Designing a minibinder against a Brachionus cytochrome c oxidase assembly factor 6-like protein

The surface this binder covers is mostly helical, with aromatic side chains set among charged ones, many of them arginines and lysines. It belongs to the cytochrome c oxidase assembly factor 6-like protein of Brachionus, and the sequence shown may be just one domain. All structures and effects on binding here are computed, judged from a model of the interface rather than measured.

Target sequence: MSVDITSKEGREKCWQTRDVYWKCLDMNAEDQKKCQNERQLFERDCSKTWIKHFDRRREYLKFKNVIDSGDKDVIDDFLKNKYHK

Starting binder: SDDDRAKLLKAMAEHPDAFEADYKVSDVFEKALMKGDPDAKEKVIKELKKVQKSKNSELAKIASEAIKKLEAGELDLMGAMDFFIMKFYSLFD

Folding the sequences together gives this model.
């Protein structure tokens, strides 16, 4: 089942499987092991470039949510623990 | 993957304006590709021109090249998005 991401239908399929995978992560505390089936479909339907893009975008959205919370202790802990390691 | 995530978070903390610009440009690209509006190319170029004014000189260069390729017809919107994504990501590898 080949997906042509240059077509509208192909892009919509990629976005659809991305959303399913992201929802699984939301429901499972970001545990990728519990979402392996959803990840496989996402990787089947999206190009490697778009997979990297969406993975980075999800990390940015999590980062932005923490920063936007305005809680300096949470922000400092998040930045210290996540990028120090 | 944890090492990759840590590098990404450090880059985002050190370059918040660059990652915000990437997010906004990528959002405009995705909407343009989804809708297929006749003015979609111009909307993408408008957003890229904001990035040309970035204090991050490497990011400004990437935006300028994407504009050049779009205006010359060397890349369509999908190709320009791929170009921008790959170039931006390489800045923080």

The 93-residue binder meets the target with helices 1, 2 and 5. Each round mutates the running best, initially the starting binder, and is compared with it. Residues belong to the binder unless marked as the target's.

Round 1. Should we expect D82N to leave binding intact, or change it? Prediction: leave it intact. D82, in helix 5, hydrogen-bonds to target W50, whereas the similarly sized but neutral asparagine only grazes that ring. This hydrogen bond appears dispensable. The running best is unchanged.

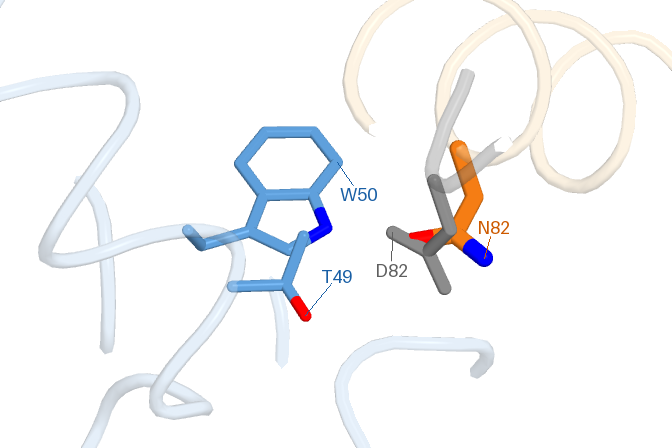
D82N beside target T49 and W50, with the old side chain in gray, the new one in orange and target residues in blue. Dashes in these pictures mark polar contacts in a single prediction; some don't hold up in repeat predictions, and the text doesn't count them.

Round 2. Does the pair A6E and K10V reduce binding? Prediction: no, binding holds. Both helix 1 positions originally rest against target Y83. E6 lies against target K82 instead, while V10 has no lasting contact, suggesting that this edge of the interface is forgiving. Neither mutation is kept.

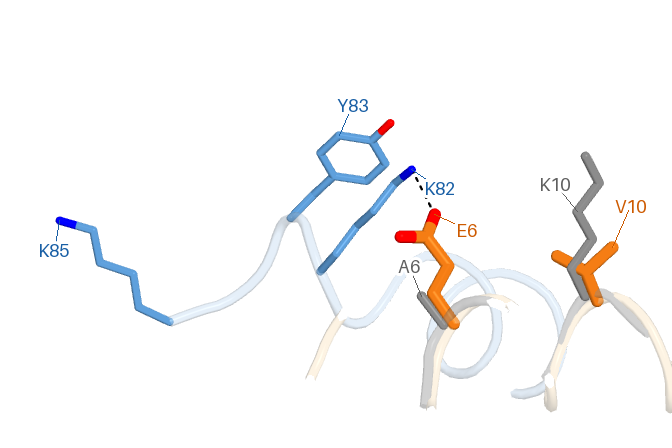
A6E and K10V, shown with target K82, Y83 and K85.

Round 3. Is P16W together with M34K a gain, a loss or a wash? Prediction: a gain. In helix 2, P16 has no stable contact, but tryptophan reaches target Y60, F63, K64 and I67, a largely nonpolar patch suited to a broad ring. K34 leans on target W15 as methionine did, though it brings a positive charge near target R18. Salt bridges from D22 and D27 to target R56 and R57, respectively, are lost.

The tryptophan's new packing is the likelier source of the gain, but neither mutation is tested alone. Both enter the running best.

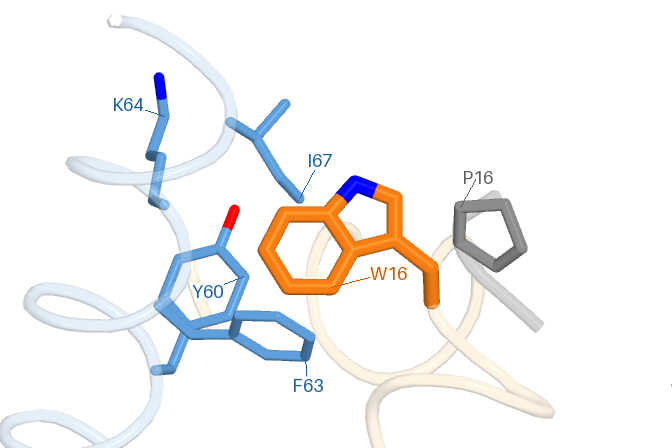
P16W with target Y60, F63, K64 and I67.

Round 4. Do A6S and D27L together damage binding? Prediction: they don't; binding is stable. Position 6 trades a glancing contact with target Y83 for equally faint ones with target K82 and K85. In helix 2, D27 now only brushes target R57, as does leucine, so there is probably little to lose. The pair is set aside.

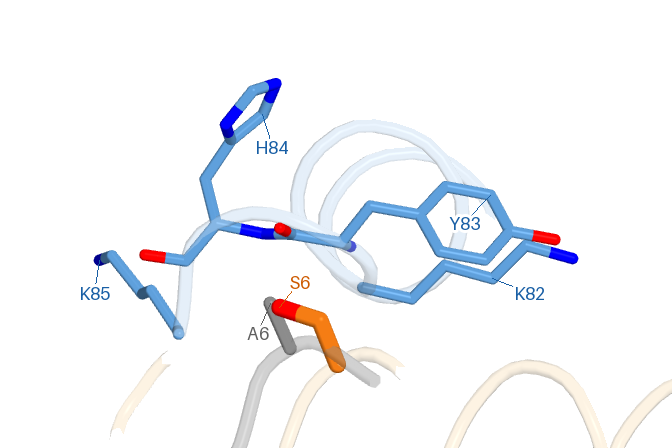
A6S near target K82, Y83, H84 and K85.

Round 5. Will A13M change binding or leave it intact? Prediction: change it, for the worse. A13, in helix 1, sits against target F63 and Y83, and methionine has the same partners. Farther off, L33 loses its packing on target W15 and D22 gains a hydrogen bond to target H53. The contacts offer no clear cause, though a longer side chain may crowd a spot that alanine already fills. A13 stays.

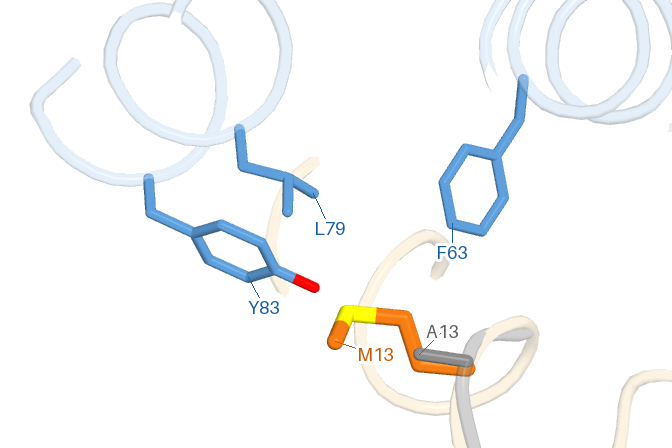
A13M among target F63, L79 and Y83.

Round 6. Does M81R reduce binding? Prediction: yes, sharply. M81, in helix 5, lies against target W50. Arginine keeps that contact and adds target W15, but places its positive charge close to target R18 and R57. Repulsion plausibly outweighs the extra packing, in a spot that suits a neutral, flexible side chain. M81 stays.

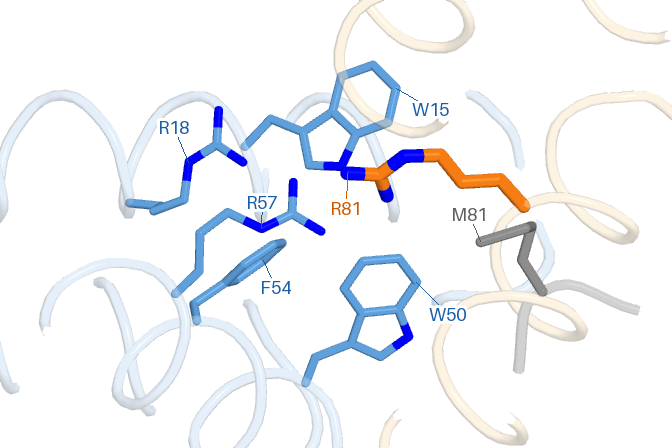
M81R with target W15, R18, W50, F54 and R57.

Round 7. A quick check on L9Q: gain, loss or wash? Prediction: a wash. L9, in helix 1, presses against target Y83, while the polar glutamine only skims target E59 and F63. Leucine's nonpolar contact seems unnecessary, or is offset by shifts elsewhere, such as A13 meeting target F78. The running best keeps L9.

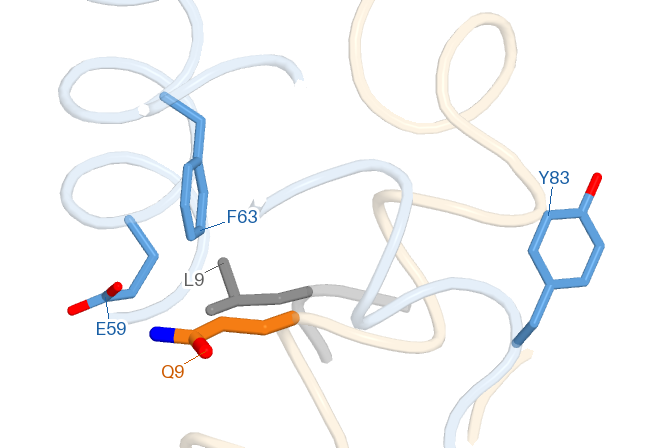
L9Q near target E59, F63 and Y83.

Round 8. Does combining E30K with L33I damage binding? Prediction: it does; binding suffers badly. In helix 2, E30 forms salt bridges with target R18 and R57 and lies against target W15, while L33 contacts target R11 and W15. The mutant cannot be placed on the target with confidence, so its contacts are unknown.

Reversing a charge between arginines is the obvious suspect. However, isoleucine branches closer to the backbone than leucine and could also disturb the fit, and this round cannot separate the two. Both are dropped.

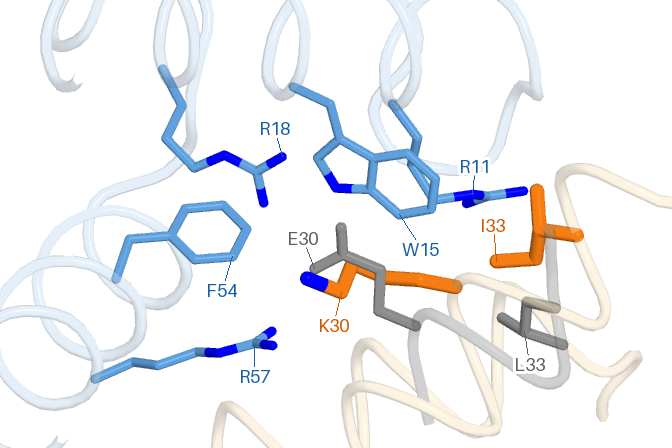
E30K and L33I, shown with target R11, W15, R18, F54 and R57.

Round 9. Should we expect K10R with D82W to leave binding intact, or change it? Prediction: change it, for the worse. R10 rests on target Y83 just as lysine did. W82 gives up the hydrogen bond to target W50 and instead packs against target I5, T49 and W50. Since D82N weakened that contact at no evident cost, bulk is a better guess than the missing bond, although K10R cannot be excluded. Neither is kept.

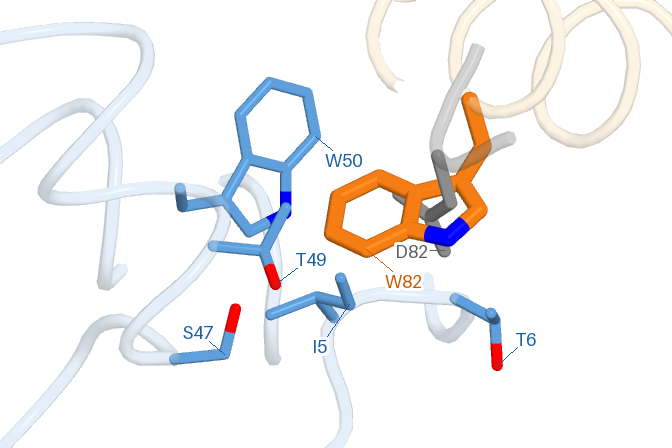
D82W with target I5, T6, S47, T49 and W50.

Round 10. Does Y89N reduce binding? Prediction: no, it increases it. Y89, in helix 5, spreads its ring against target K52, H53 and R56. Asparagine stays against target K52 and forms hydrogen bonds to target R56 and the backbone of target T49. Meanwhile, F19 moves from target Y60 to target R56, and D22 regains its salt bridge to that arginine. A small amide, able to donate and accept hydrogen bonds, seems to suit this polar corner better than a large ring. Y89N joins the running best.

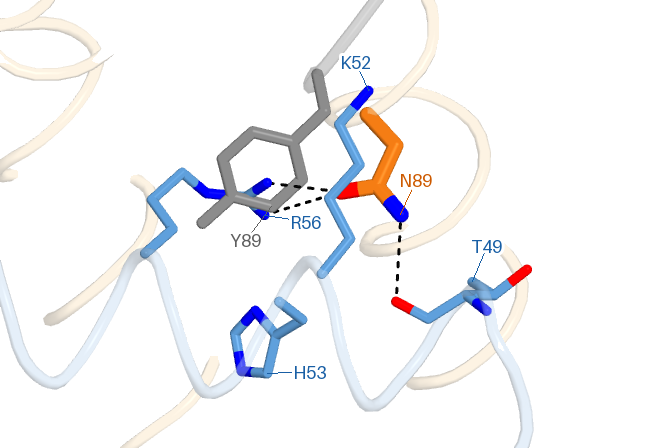
Y89N with target T49, K52, H53 and R56.

Round 11. Is A6K a gain, a loss or a wash? Prediction: a wash. Neither alanine nor lysine holds a contact with the target here. Together with the earlier glutamate and serine variants, this suggests an exposed position with little preference for charge. A6 stays.

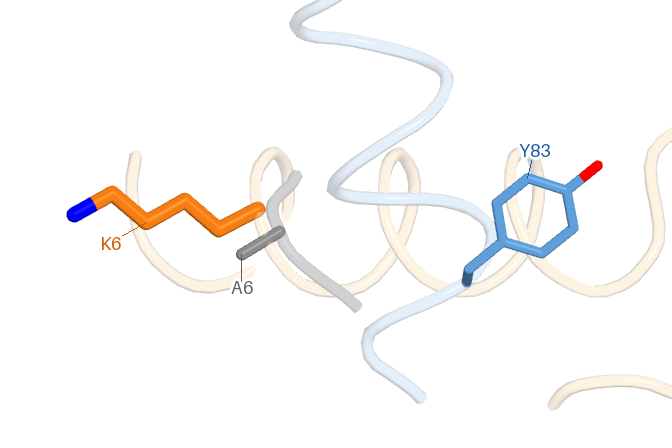
A6K, shown with target Y83.

Round 12. Does I85P damage binding? Prediction: it does, severely. I85 packs against target W50 and H53, and so does proline, so the immediate partners do not explain the loss. Proline lacks the backbone NH that a helix needs for hydrogen bonding, and probably distorts helix 5. Consistent with a wider shift, F19 and D22 lose target R56, and R5 loses its packing on target E59. I85 stays.

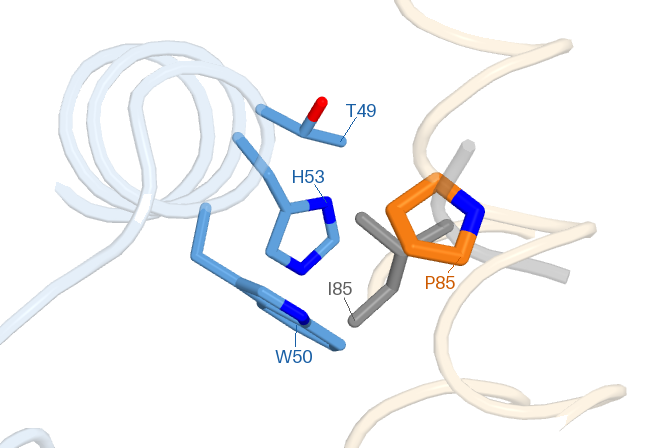
I85P beside target T49, W50 and H53.

Round 13. Will M86H leave binding intact, or change it? Prediction: leave it intact. M86, in helix 5, makes only slight contact with target T49, whereas histidine packs against it and adds a hydrogen bond. Such a bond may bring little when water can satisfy the same groups. The mutation is not carried forward.

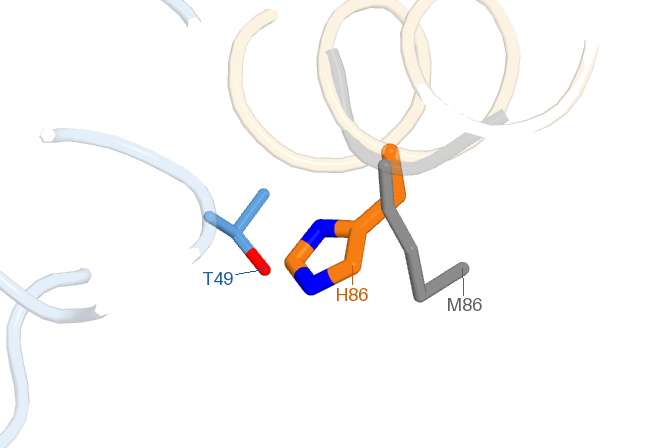
M86H beside target T49.

Round 14. Does R5E reduce binding? Prediction: no, binding holds. R5, in helix 1, forms a salt bridge with target E59 but also sits near the positive target K62. Glutamate loses the bridge and faces a like charge in target E59, while escaping the repulsion from the lysine. The mixed charges here may explain why reversal matters so little. R5 stays.

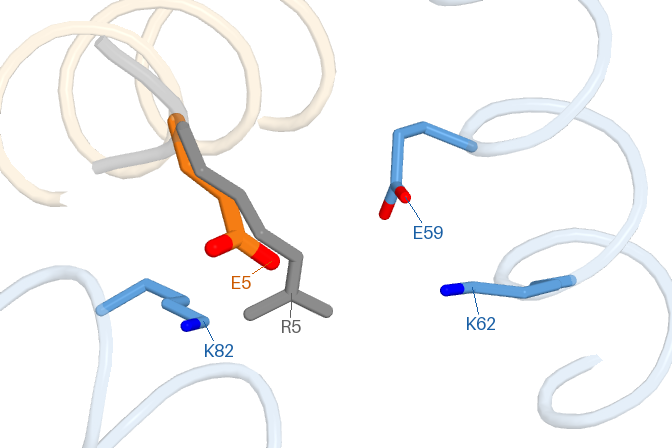
R5E with target E59, K62 and K82.

Round 15. What about Y23R with F88Y: gain, loss or wash? Prediction: a large loss. Y23, in helix 2, nestles against target R57, Y60 and L61, and arginine retains only the leucine contact. F88, in helix 5, rests on target R56, whereas tyrosine leaves it and just grazes target H53. Both positions lose aromatic packing against an arginine, and R5 loses its bridge to target E59. Either mutation could be responsible, and both are dropped.

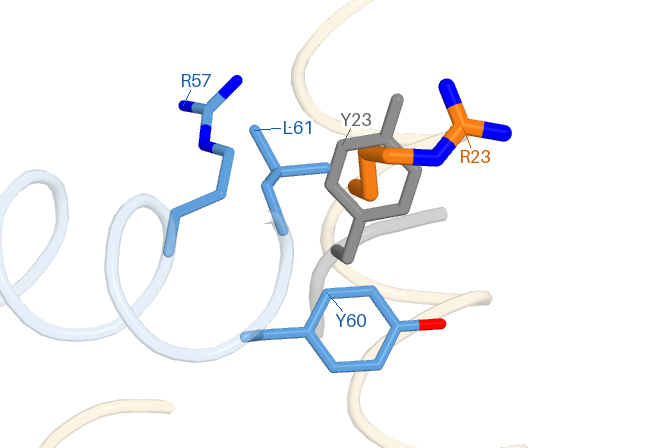
Y23R with target R57, Y60 and L61.

Round 16. Does M78A damage binding? Prediction: it doesn't; binding improves. M78, in helix 5, touches target I5, T6, R11 and W50, and alanine keeps only target T6. Elsewhere, S26 gains a hydrogen bond to target H53 and I85 reaches target T49, while M81 leaves target W15. Removing bulk may let the helices settle more comfortably, though the contacts alone do not establish that. M78A is kept.

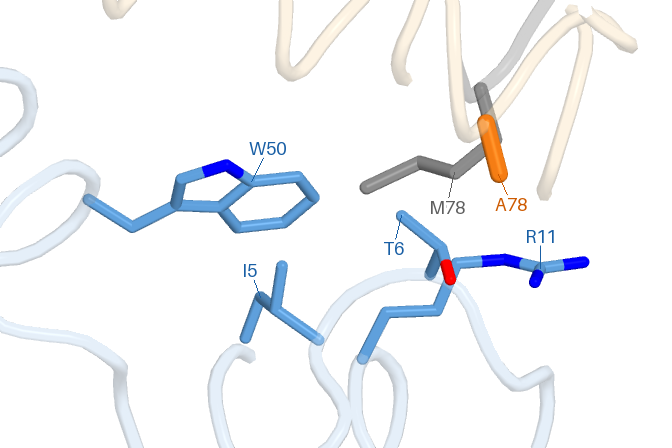
M78A with target I5, T6, R11 and W50.

The best design overall carries P16W, M34K, M78A and Y89N. It is predicted to bind far better than the starting binder, and its interface is modelled with confidence.

Final binder: SDDDRAKLLKAMAEHWDAFEADYKVSDVFEKALKKGDPDAKEKVIKELKKVQKSKNSELAKIASEAIKKLEAGELDLAGAMDFFIMKFNSLFD

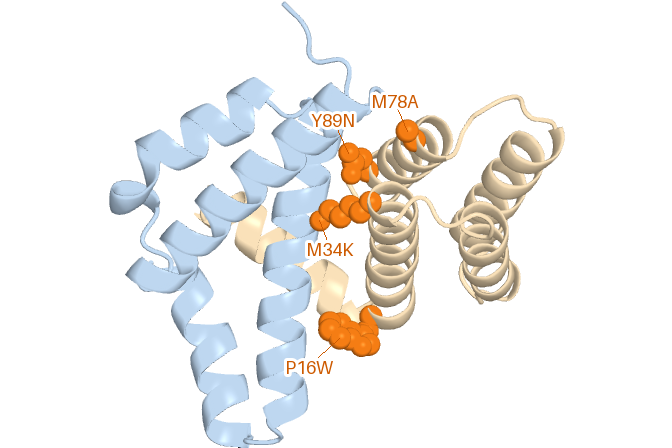
The final complex, with the target in pale blue, the binder in pale orange and side chains that differ from the start as orange spheres.

For this target, the predictions favor an interface carried by helices 2 and 5. On helix 2, they point to a large aromatic at 16 against target Y60, F63, K64 and I67, tyrosine at 23 against target R57, Y60 and L61, and an acid at 30 between target R18 and R57, with leucine at 33. Each of these preferences rests on a paired mutation, as does phenylalanine at 88. On helix 5, single mutations support a small residue at 78, neutral methionine at 81 and isoleucine at 85 against target W50, and a short hydrogen-bonding amide at 89.

Positions 5, 6, 9, 27 and 86 appear tolerant, and extra contacts alone do not ensure better predicted binding. The predictions argue against placing a positive charge close to both target R18 and R57, putting proline within helix 5, and adding bulk at 13 or, less certainly, at 82.